# Stepwise mutation of a minibinder against a CarD-like protein

The target was a bacterial CarD-like/TRCF RNAP-interacting domain-containing protein.

Target sequence: MFSLFEKVVYPGHGVAQISGIVEKNVAGKTTQFFELKFLNRDMTILIPIDNLISVGIRKLSSDHNINKILKMLAEPVKQTVPELTTSNWNKRNKRYKSELIKGDLNEICKIYKDLLYIAQHKELSFGEKNLLQQTEAIMAQEISIVKGINEQQAIAHLRSLCDNNNNHPCLM

Starting binder: QSEAKQLFIDHLEKIFPDDEEKLEEAKEIAKELFEKAKGDKDEEKIVADIAEEIYKKAGVDPSKIIFIIFKNQ

Backbone model:
Amino acid sequence: MFSLFEKVVYPGHGVAQISGIVEKNVAGKTTQFFELKFLNRDMTILIPIDNLISVGIRKLSSDHNINKILKMLAEPVKQTVPELTTSNWNKRNKRYKSELIKGDLNEICKIYKDLLYIAQHKELSFGEKNLLQQTEAIMAQEISIVKGINEQQAIAHLRSLCDNNNNHPCLM
Amino acid sequence: QSEAKQLFIDHLEKIFPDDEEKLEEAKEIAKELFEKAKGDKDEEKIVADIAEEIYKKAGVDPSKIIFIIFKNQ
Repeated sequence: MFSLFEKVVYPGHGVAQISGIVEKNVAGKTTQFFELKFLNRDMTILIPIDNLISVGIRKLSSDHNINKILKMLAEPVKQTVPELTTSNWNKRNKRYKSELIKGDLNEICKIYKDLLYIAQHKELSFGEKNLLQQTEAIMAQEISIVKGINEQQAIAHLRSLCDNNNNHPCLM
Repeated sequence: QSEAKQLFIDHLEKIFPDDEEKLEEAKEIAKELFEKAKGDKDEEKIVADIAEEIYKKAGVDPSKIIFIIFKNQ
């Protein structure tokens, strides 16, 4: 159950605040919508209240769960190098984009770590660089809001955790 | 605009996870109407028109379609 003025996550697109309820007649049916104002961009959307869960809208992660994500970032990558660097990019890219749309921070963290590990062994493709930037931005925004710090501080923290574990030249 | 369009397309993919024919039809409707409205600030009307056209052609309940309203800076 979601409440007015609650901050929520739209999977793959970031954090928004429920700013109101509006009622509209669409195709002869009266439908109630939540108004969501995205926090870091000039975008507001209306989503039918009954569709929030099916869209994958979720509450902000708890401070505890954010700390678990930060702990995962500090851990070494467990994937084998040849599989990550020689596999079919189209299949891997499609899977990564699918996980981004689901918005699960655990999976997004794994993708971020995978791409950083690949970057140690080869130059990332344009698509891989975009995914690296997207995964970082998604994590940094939610972490910044939960921890009460600005987004640049969150990015610096993420990169510091990864530097302690391994270097990541694409973030330089 | 590009960011809002991508959000709307991602939303359509969630509505039609197992019906690729209806998804492709819905995407084409959305693409056409967004192109037609280039530069228009009445995004609520544009999305409402998209929702009605998708219902008309693909039978998707309009209540499942999100409305996108851009706030000007």

All structures and binding changes described here were predicted by computation, and none was measured experimentally.

## Step 1: E44D + P62S

In the starting design, which served as the current lead, E44 of the third helix formed a salt bridge with target K24, and the loop residue P62 rested against target A27. The double mutation was predicted to be tolerated, without benefit, and was not kept. The shorter D44 made no persistent contact, and S62 only grazed target V26. Neither original contact therefore seemed essential.

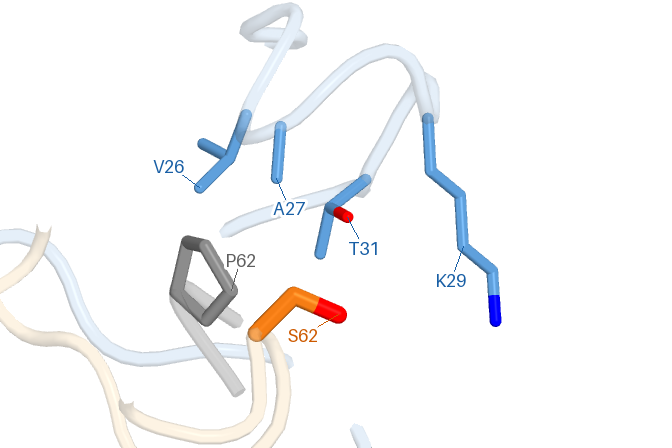
P62S beside target V26, A27, K29 and T31, with the old side chain in gray, the new one in orange and target residues in blue. Here and below, any dashes link polar atoms that lie close in one sampled model; the text follows the consensus of the predictions, so the two can differ.

## Step 2: E3L + K64M + I66E + Q73M

Binder E3 formed a salt bridge with target R41, K64 brushed target N51, I66 lay against target I47, and the terminal Q73 hydrogen-bonded to target D42. Together, the four mutations were predicted to weaken binding, and the current lead was retained. The variant could not be placed reliably on the target. A carboxylate at position 66 would be poorly solvated next to an isoleucine, which made I66E a plausible cause, although it was not tested alone.

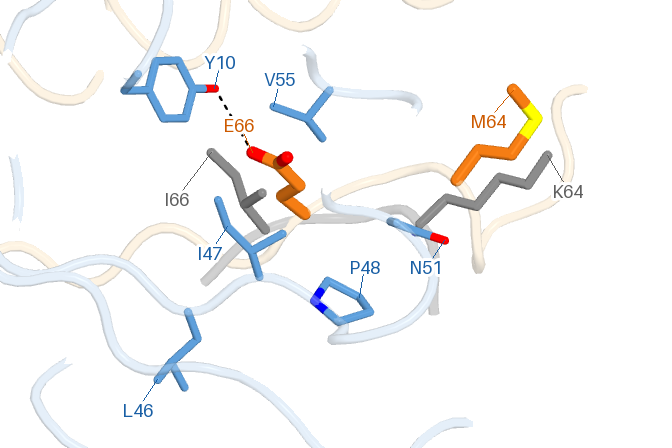
I66E and K64M with target Y10, L46, I47, P48, N51 and V55.

## Step 3: I69N

I69, in the binder's strand, shared a backbone hydrogen bond with target T44 and laid its side chain against target L46. Asparagine left the modelled interface about as good as before and was not adopted. N69 kept the backbone bond but lost the L46 contact, while binder I68 gained a contact with target M43. This position probably contributed mainly through strand pairing, which many side chains can support.

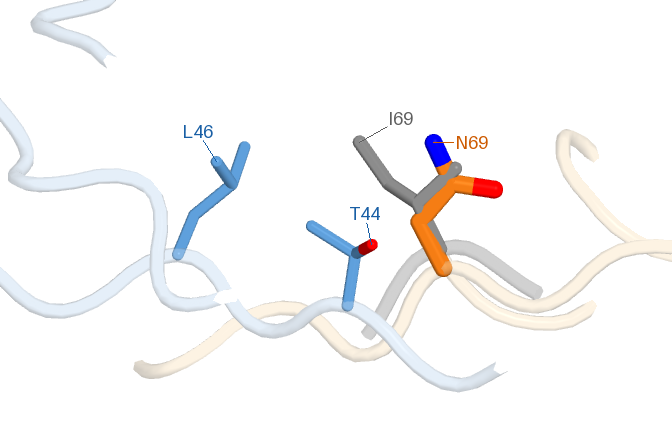
I69N with target T44 and L46.

## Step 4: L7I

L7, on the first helix, sat in a largely hydrophobic patch formed by target Y10, H13, F38, M43 and I45. No appreciable change in affinity was expected from isoleucine, so the current lead stood. I7 touched the same residues, suggesting that the patch accepted either branching pattern in an aliphatic side chain of this size.

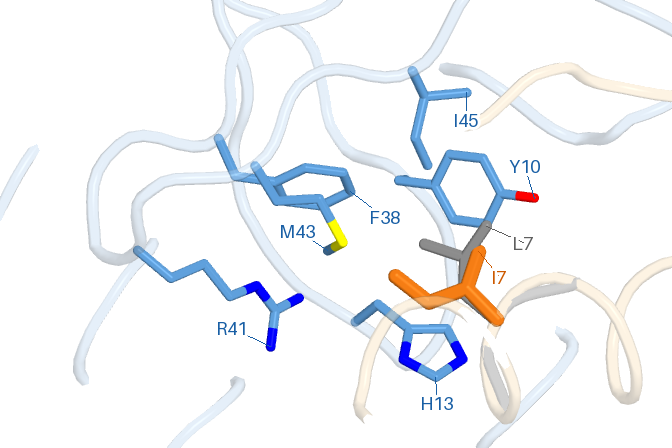
L7I among target Y10, H13, F38, R41, M43 and I45.

## Step 5: K14R + Q73M

Binder K14 leaned on target V55 and hydrogen-bonded to its backbone, and Q73 bonded to target D42. The pair was predicted to be neutral and was not carried forward. R14 reached further, touching target Y10, V55 and I101 and bonding to the backbone of P11, V55 and I101, whereas M73 only skimmed D42. The cost of desolvating and ordering the arginine may have offset its added bonds, or opposing effects at the two positions may have cancelled.

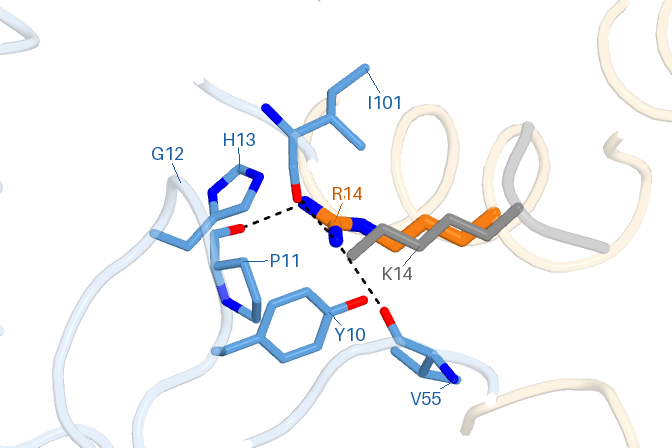
K14R with target Y10, P11, G12, H13, V55 and I101.

## Step 6: K14V

This step replaced only K14, with its side-chain contact and hydrogen bond to target V55. Valine was predicted to be tolerated, though it did not displace the current lead. V14 still touched V55 but could not donate the hydrogen bond. Taken with step 5, this suggested that polar bonding from position 14 added little net benefit.

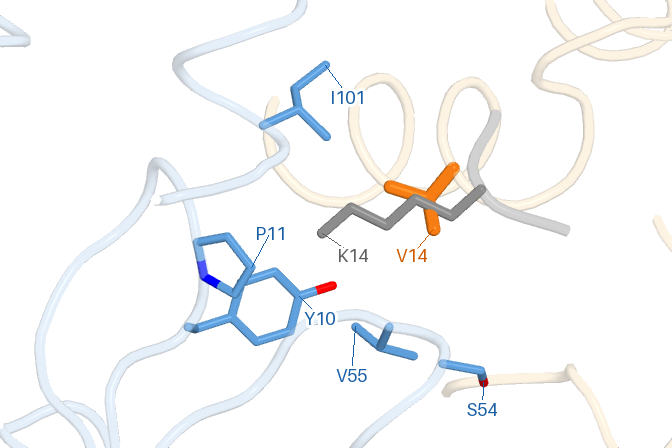
K14V with target Y10, P11, S54, V55 and I101.

## Step 7: E3W + L7Y

Large aromatic residues replaced binder E3, the partner of target R41, and L7, which occupied the patch around target F38. The modelled interface deteriorated, and both mutations were dropped. No dependable binding mode emerged. Tyrosine may have been too bulky or too polar for a site that accepted leucine and isoleucine, but the tryptophan could also have contributed.

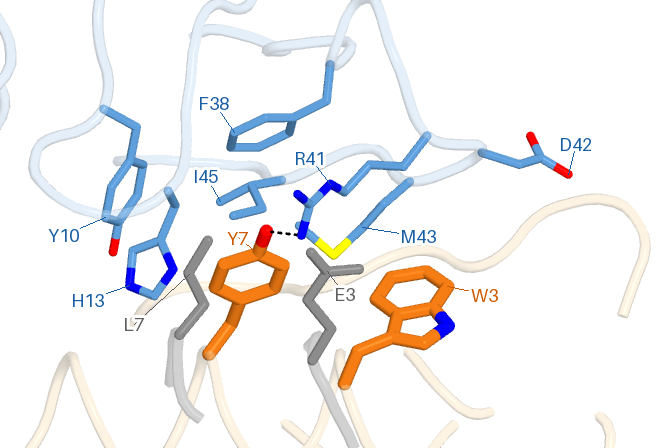
L7Y and E3W with target Y10, H13, F38, R41, D42, M43 and I45.

## Step 8: Q6E + L7Y + I68F + Q73E

Binder Q6 made glancing contact with target H13, L7 filled the hydrophobic patch, I68 lay against target I45, and Q73 bonded to target D42. This combination was expected to reduce affinity and was set aside. Its position on the target was again uncertain. Sharing L7Y with step 7 added to the suspicion of that mutation. However, F68 could also have crowded the region around I45, and E73 could have repelled D42.

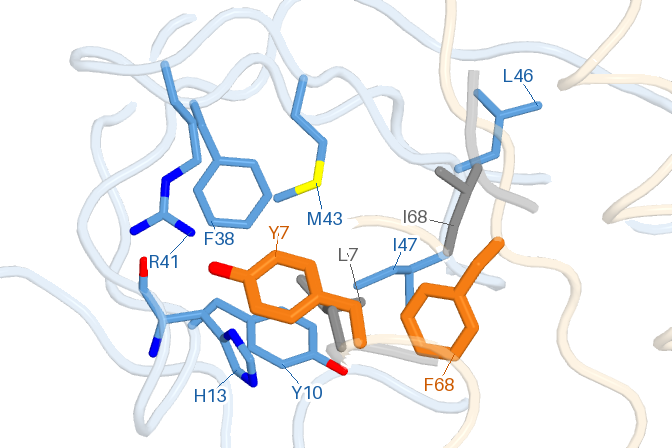
L7Y and I68F with target Y10, H13, F38, R41, M43, L46 and I47, the variant being superimposed on the earlier design's pose.

## Step 9: Q73K

The binder's last residue, Q73, touched and hydrogen-bonded to target D42. Lysine made little difference to predicted binding, and the current lead was unchanged. Despite its complementary charge, K73 made only marginal contact with D42, perhaps because a chain terminus is too mobile to hold a salt bridge.

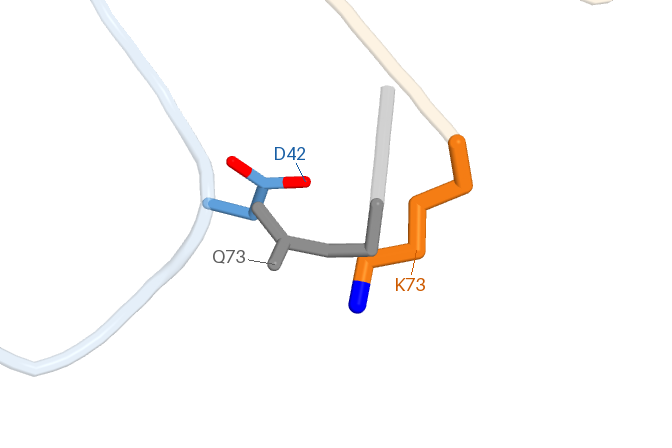
Q73K near target D42.

## Step 10: D10Y

D10, on the binder's first helix, hydrogen-bonded to target H13 and touched target I101. Tyrosine here was predicted to be damaging and was rejected. The complex could no longer be modelled with confidence. Because this mutation stood alone, the effect belonged to position 10. The likely reasons were loss of a compact hydrogen-bonding partner for the histidine, crowding by the ring, or both.

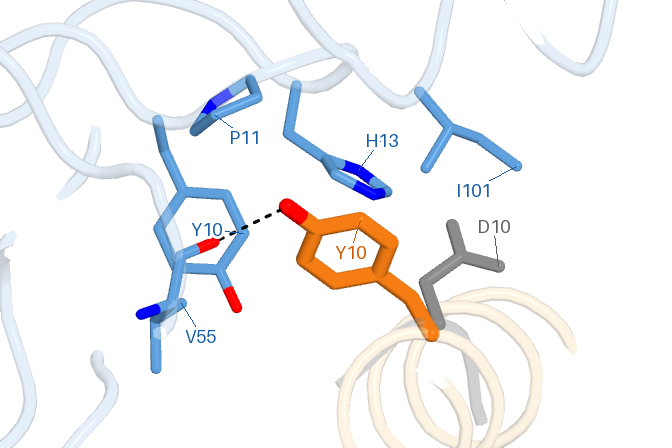
Binder mutation D10Y with target Y10, P11, H13, V55 and I101.

## Step 11: S63D + F70P

The loop residue S63 bonded through its backbone to target N51, and F70 in the strand lightly touched target D42, M43 and T44. The modelled interface improved, and this variant became the current lead. D63 rested against N51, P70 had no lasting target contact, and binder I69 gained a contact with T44. Binder E44 lost its salt bridge with target K24.

These changes did not clearly explain the gain, and neither mutation could be credited separately. Proline restricts the backbone and may have helped hold the end of the strand in a suitable shape.

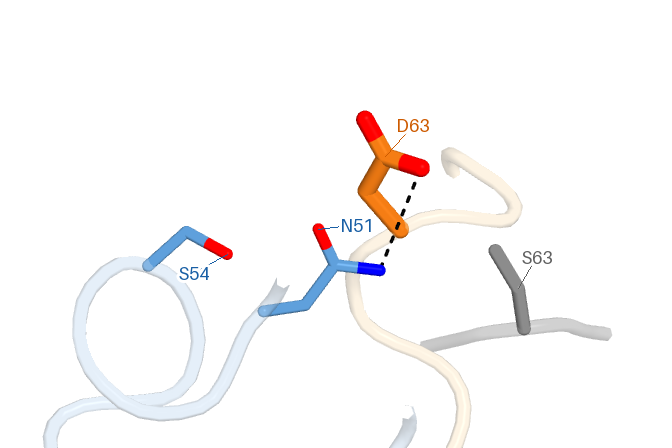
S63D with target N51 and S54, the old binder being superimposed on the new pose.

## Step 12: E3Q + K14E + E52Q + D63Y

In the current lead, E3 touched target R41, K14 bonded to the backbone of target V55, E52 bonded to the backbone of target A27, and D63 lay against target N51. The four mutations were predicted to weaken binding greatly and were discarded. No trustworthy arrangement of the complex was obtained. Glutamate at position 14 would be unfavorable near backbone carbonyls, and tyrosine at 63 would demand much more room than aspartate, but the individual contributions remained unresolved.

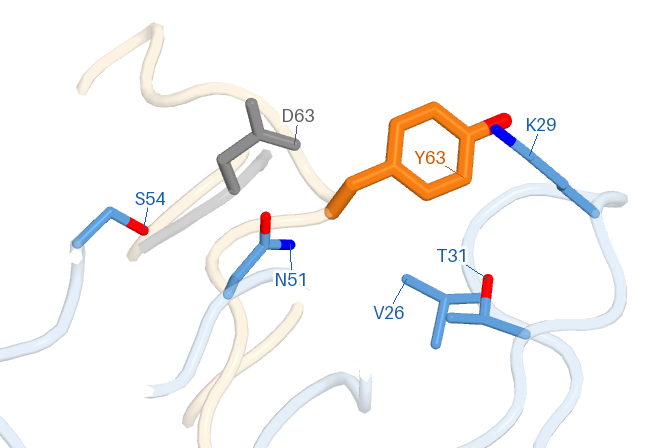
D63Y with target V26, K29, T31, N51 and S54, the variant being overlaid on the earlier design's pose.

## Step 13: I65M

I65, in the loop before the binder's strand, made only faint contact with target V26, F33 and P48. Methionine was expected to enhance affinity, and the variant was taken forward as the current lead. M65 settled against V26. Its longer, flexible side chain probably reached a hydrophobic surface that the β-branched isoleucine could not cover well.

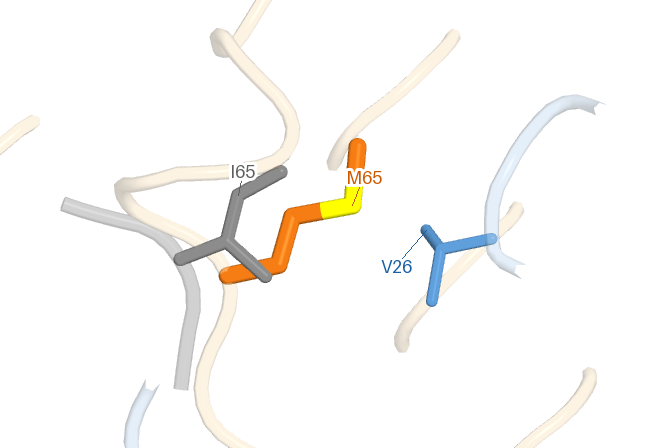
I65M next to target V26.

## Step 14: E3P + I29L + I69F + K71D

Binder E3 formed a salt bridge with target R41, and I29 in the second helix made no consistent target contact. I69 paired with the backbone of target T44 and touched T44 and L46, while K71 lay against target D42. The set was predicted to be advantageous, and all four mutations entered the current lead.

P3 gave up the salt bridge but nestled against target R41 and M43, and L29 remained out of contact. F69 preserved the backbone bond and the L46 contact, and binder I68 now also touched M43. The largest change was at D71, which formed a backbone-to-backbone bond with D42 and hydrogen bonds to T44 and the backbone of M43. This network may have extended the strand pairing enough to outweigh the nearby negative charge of D42, although no variant isolated it.

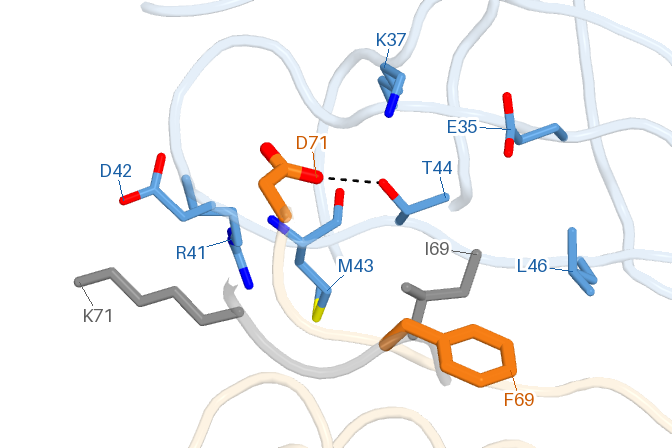
K71D and I69F with target E35, K37, R41, D42, M43, T44 and L46.

## Step 15: I9L + E13M

Neither I9 nor E13, both on the binder's first helix, was in sustained contact with the target. With the two replaced, the modelled interface deteriorated, so the current lead was kept. L9 stayed clear of the target, and M13 gained a hydrophobic contact with target I101. The contacts did not account for the decline, which might have arisen within the binder itself.

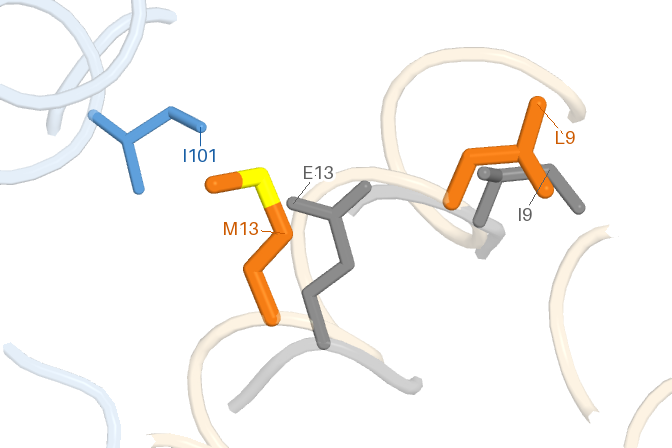
E13M and I9L with target I101.

## Step 16: D63K + I66D + F67M + P70L

By this stage, binder D63 formed a salt bridge with target K29 and a backbone bond to target N51, and I66 touched target I45 and I47. F67 paired with the backbone of target L46 and contacted K24, V26, F33 and L46, while P70 just reached target D42. The combination was expected to reduce affinity sharply and was not adopted.

The variant had no well-defined placement on the target. K63 would have faced another lysine, D66 would have put a charge against nonpolar residues, and M67 would have removed a broadly engaged ring. Any of these, or the loss of the proline, could have contributed.

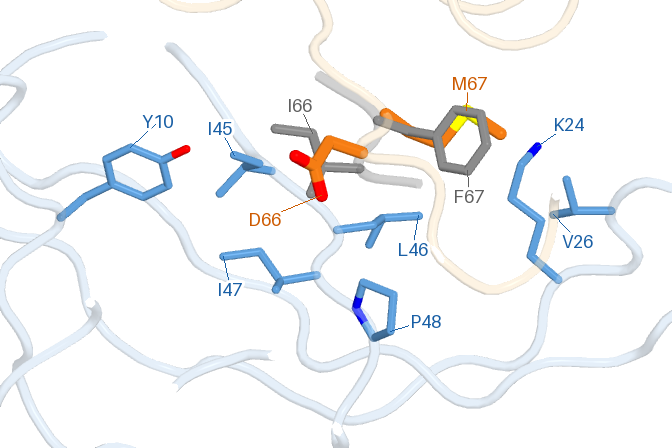
F67M and I66D with target Y10, K24, V26, I45, L46, I47 and P48, the variant being laid over the earlier design's pose.

## Final design

The best design was the variant from step 14, carrying E3P + I29L + S63D + I65M + I69F + F70P + K71D. It was predicted to bind much more strongly than the starting design, and its interface was modelled with confidence.

Final binder: QSPAKQLFIDHLEKIFPDDEEKLEEAKELAKELFEKAKGDKDEEKIVADIAEEIYKKAGVDPDKMIFIFPDNQ

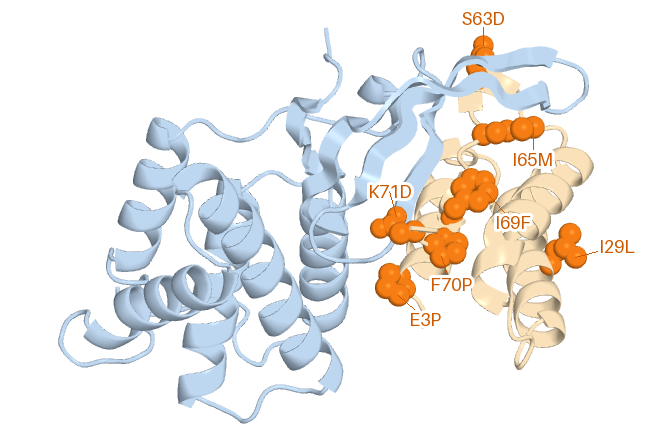
The final complex, with the target in pale blue, the binder in pale orange and side chains that differ from the start as orange spheres.

## What the predictions favored for this target

The predictions favored a binder strand paired with the target's D42–L46 segment through the backbones of positions 67, 69 and 71. Hydrophobic side chains accompanied this pairing: I66 and I68 against target M43, I45 and I47, and F67 against target K24, V26, F33 and L46. Methionine at 65, reaching target V26, gave the only gain traceable to a single mutation. Aspartates at 63, near target K29, and at 71, bonded to target M43 and T44, were favored within combinations, as were prolines at 3 and 70.

On the first helix, the models favored leucine or isoleucine at 7 for the patch around target F38, and aspartate at 10 for target H13. Position 69 accepted both polar and hydrophobic side chains, and positions 14, 44, 62 and 73 also tolerated substitution.

The clearest change to avoid was tyrosine at 10. Tyrosine at 7 and acidic residues at 66 were also suspect, having appeared only in combinations predicted to weaken binding. Additional contacts, as made by binder R14 and M13, did not by themselves signal a better modelled interface.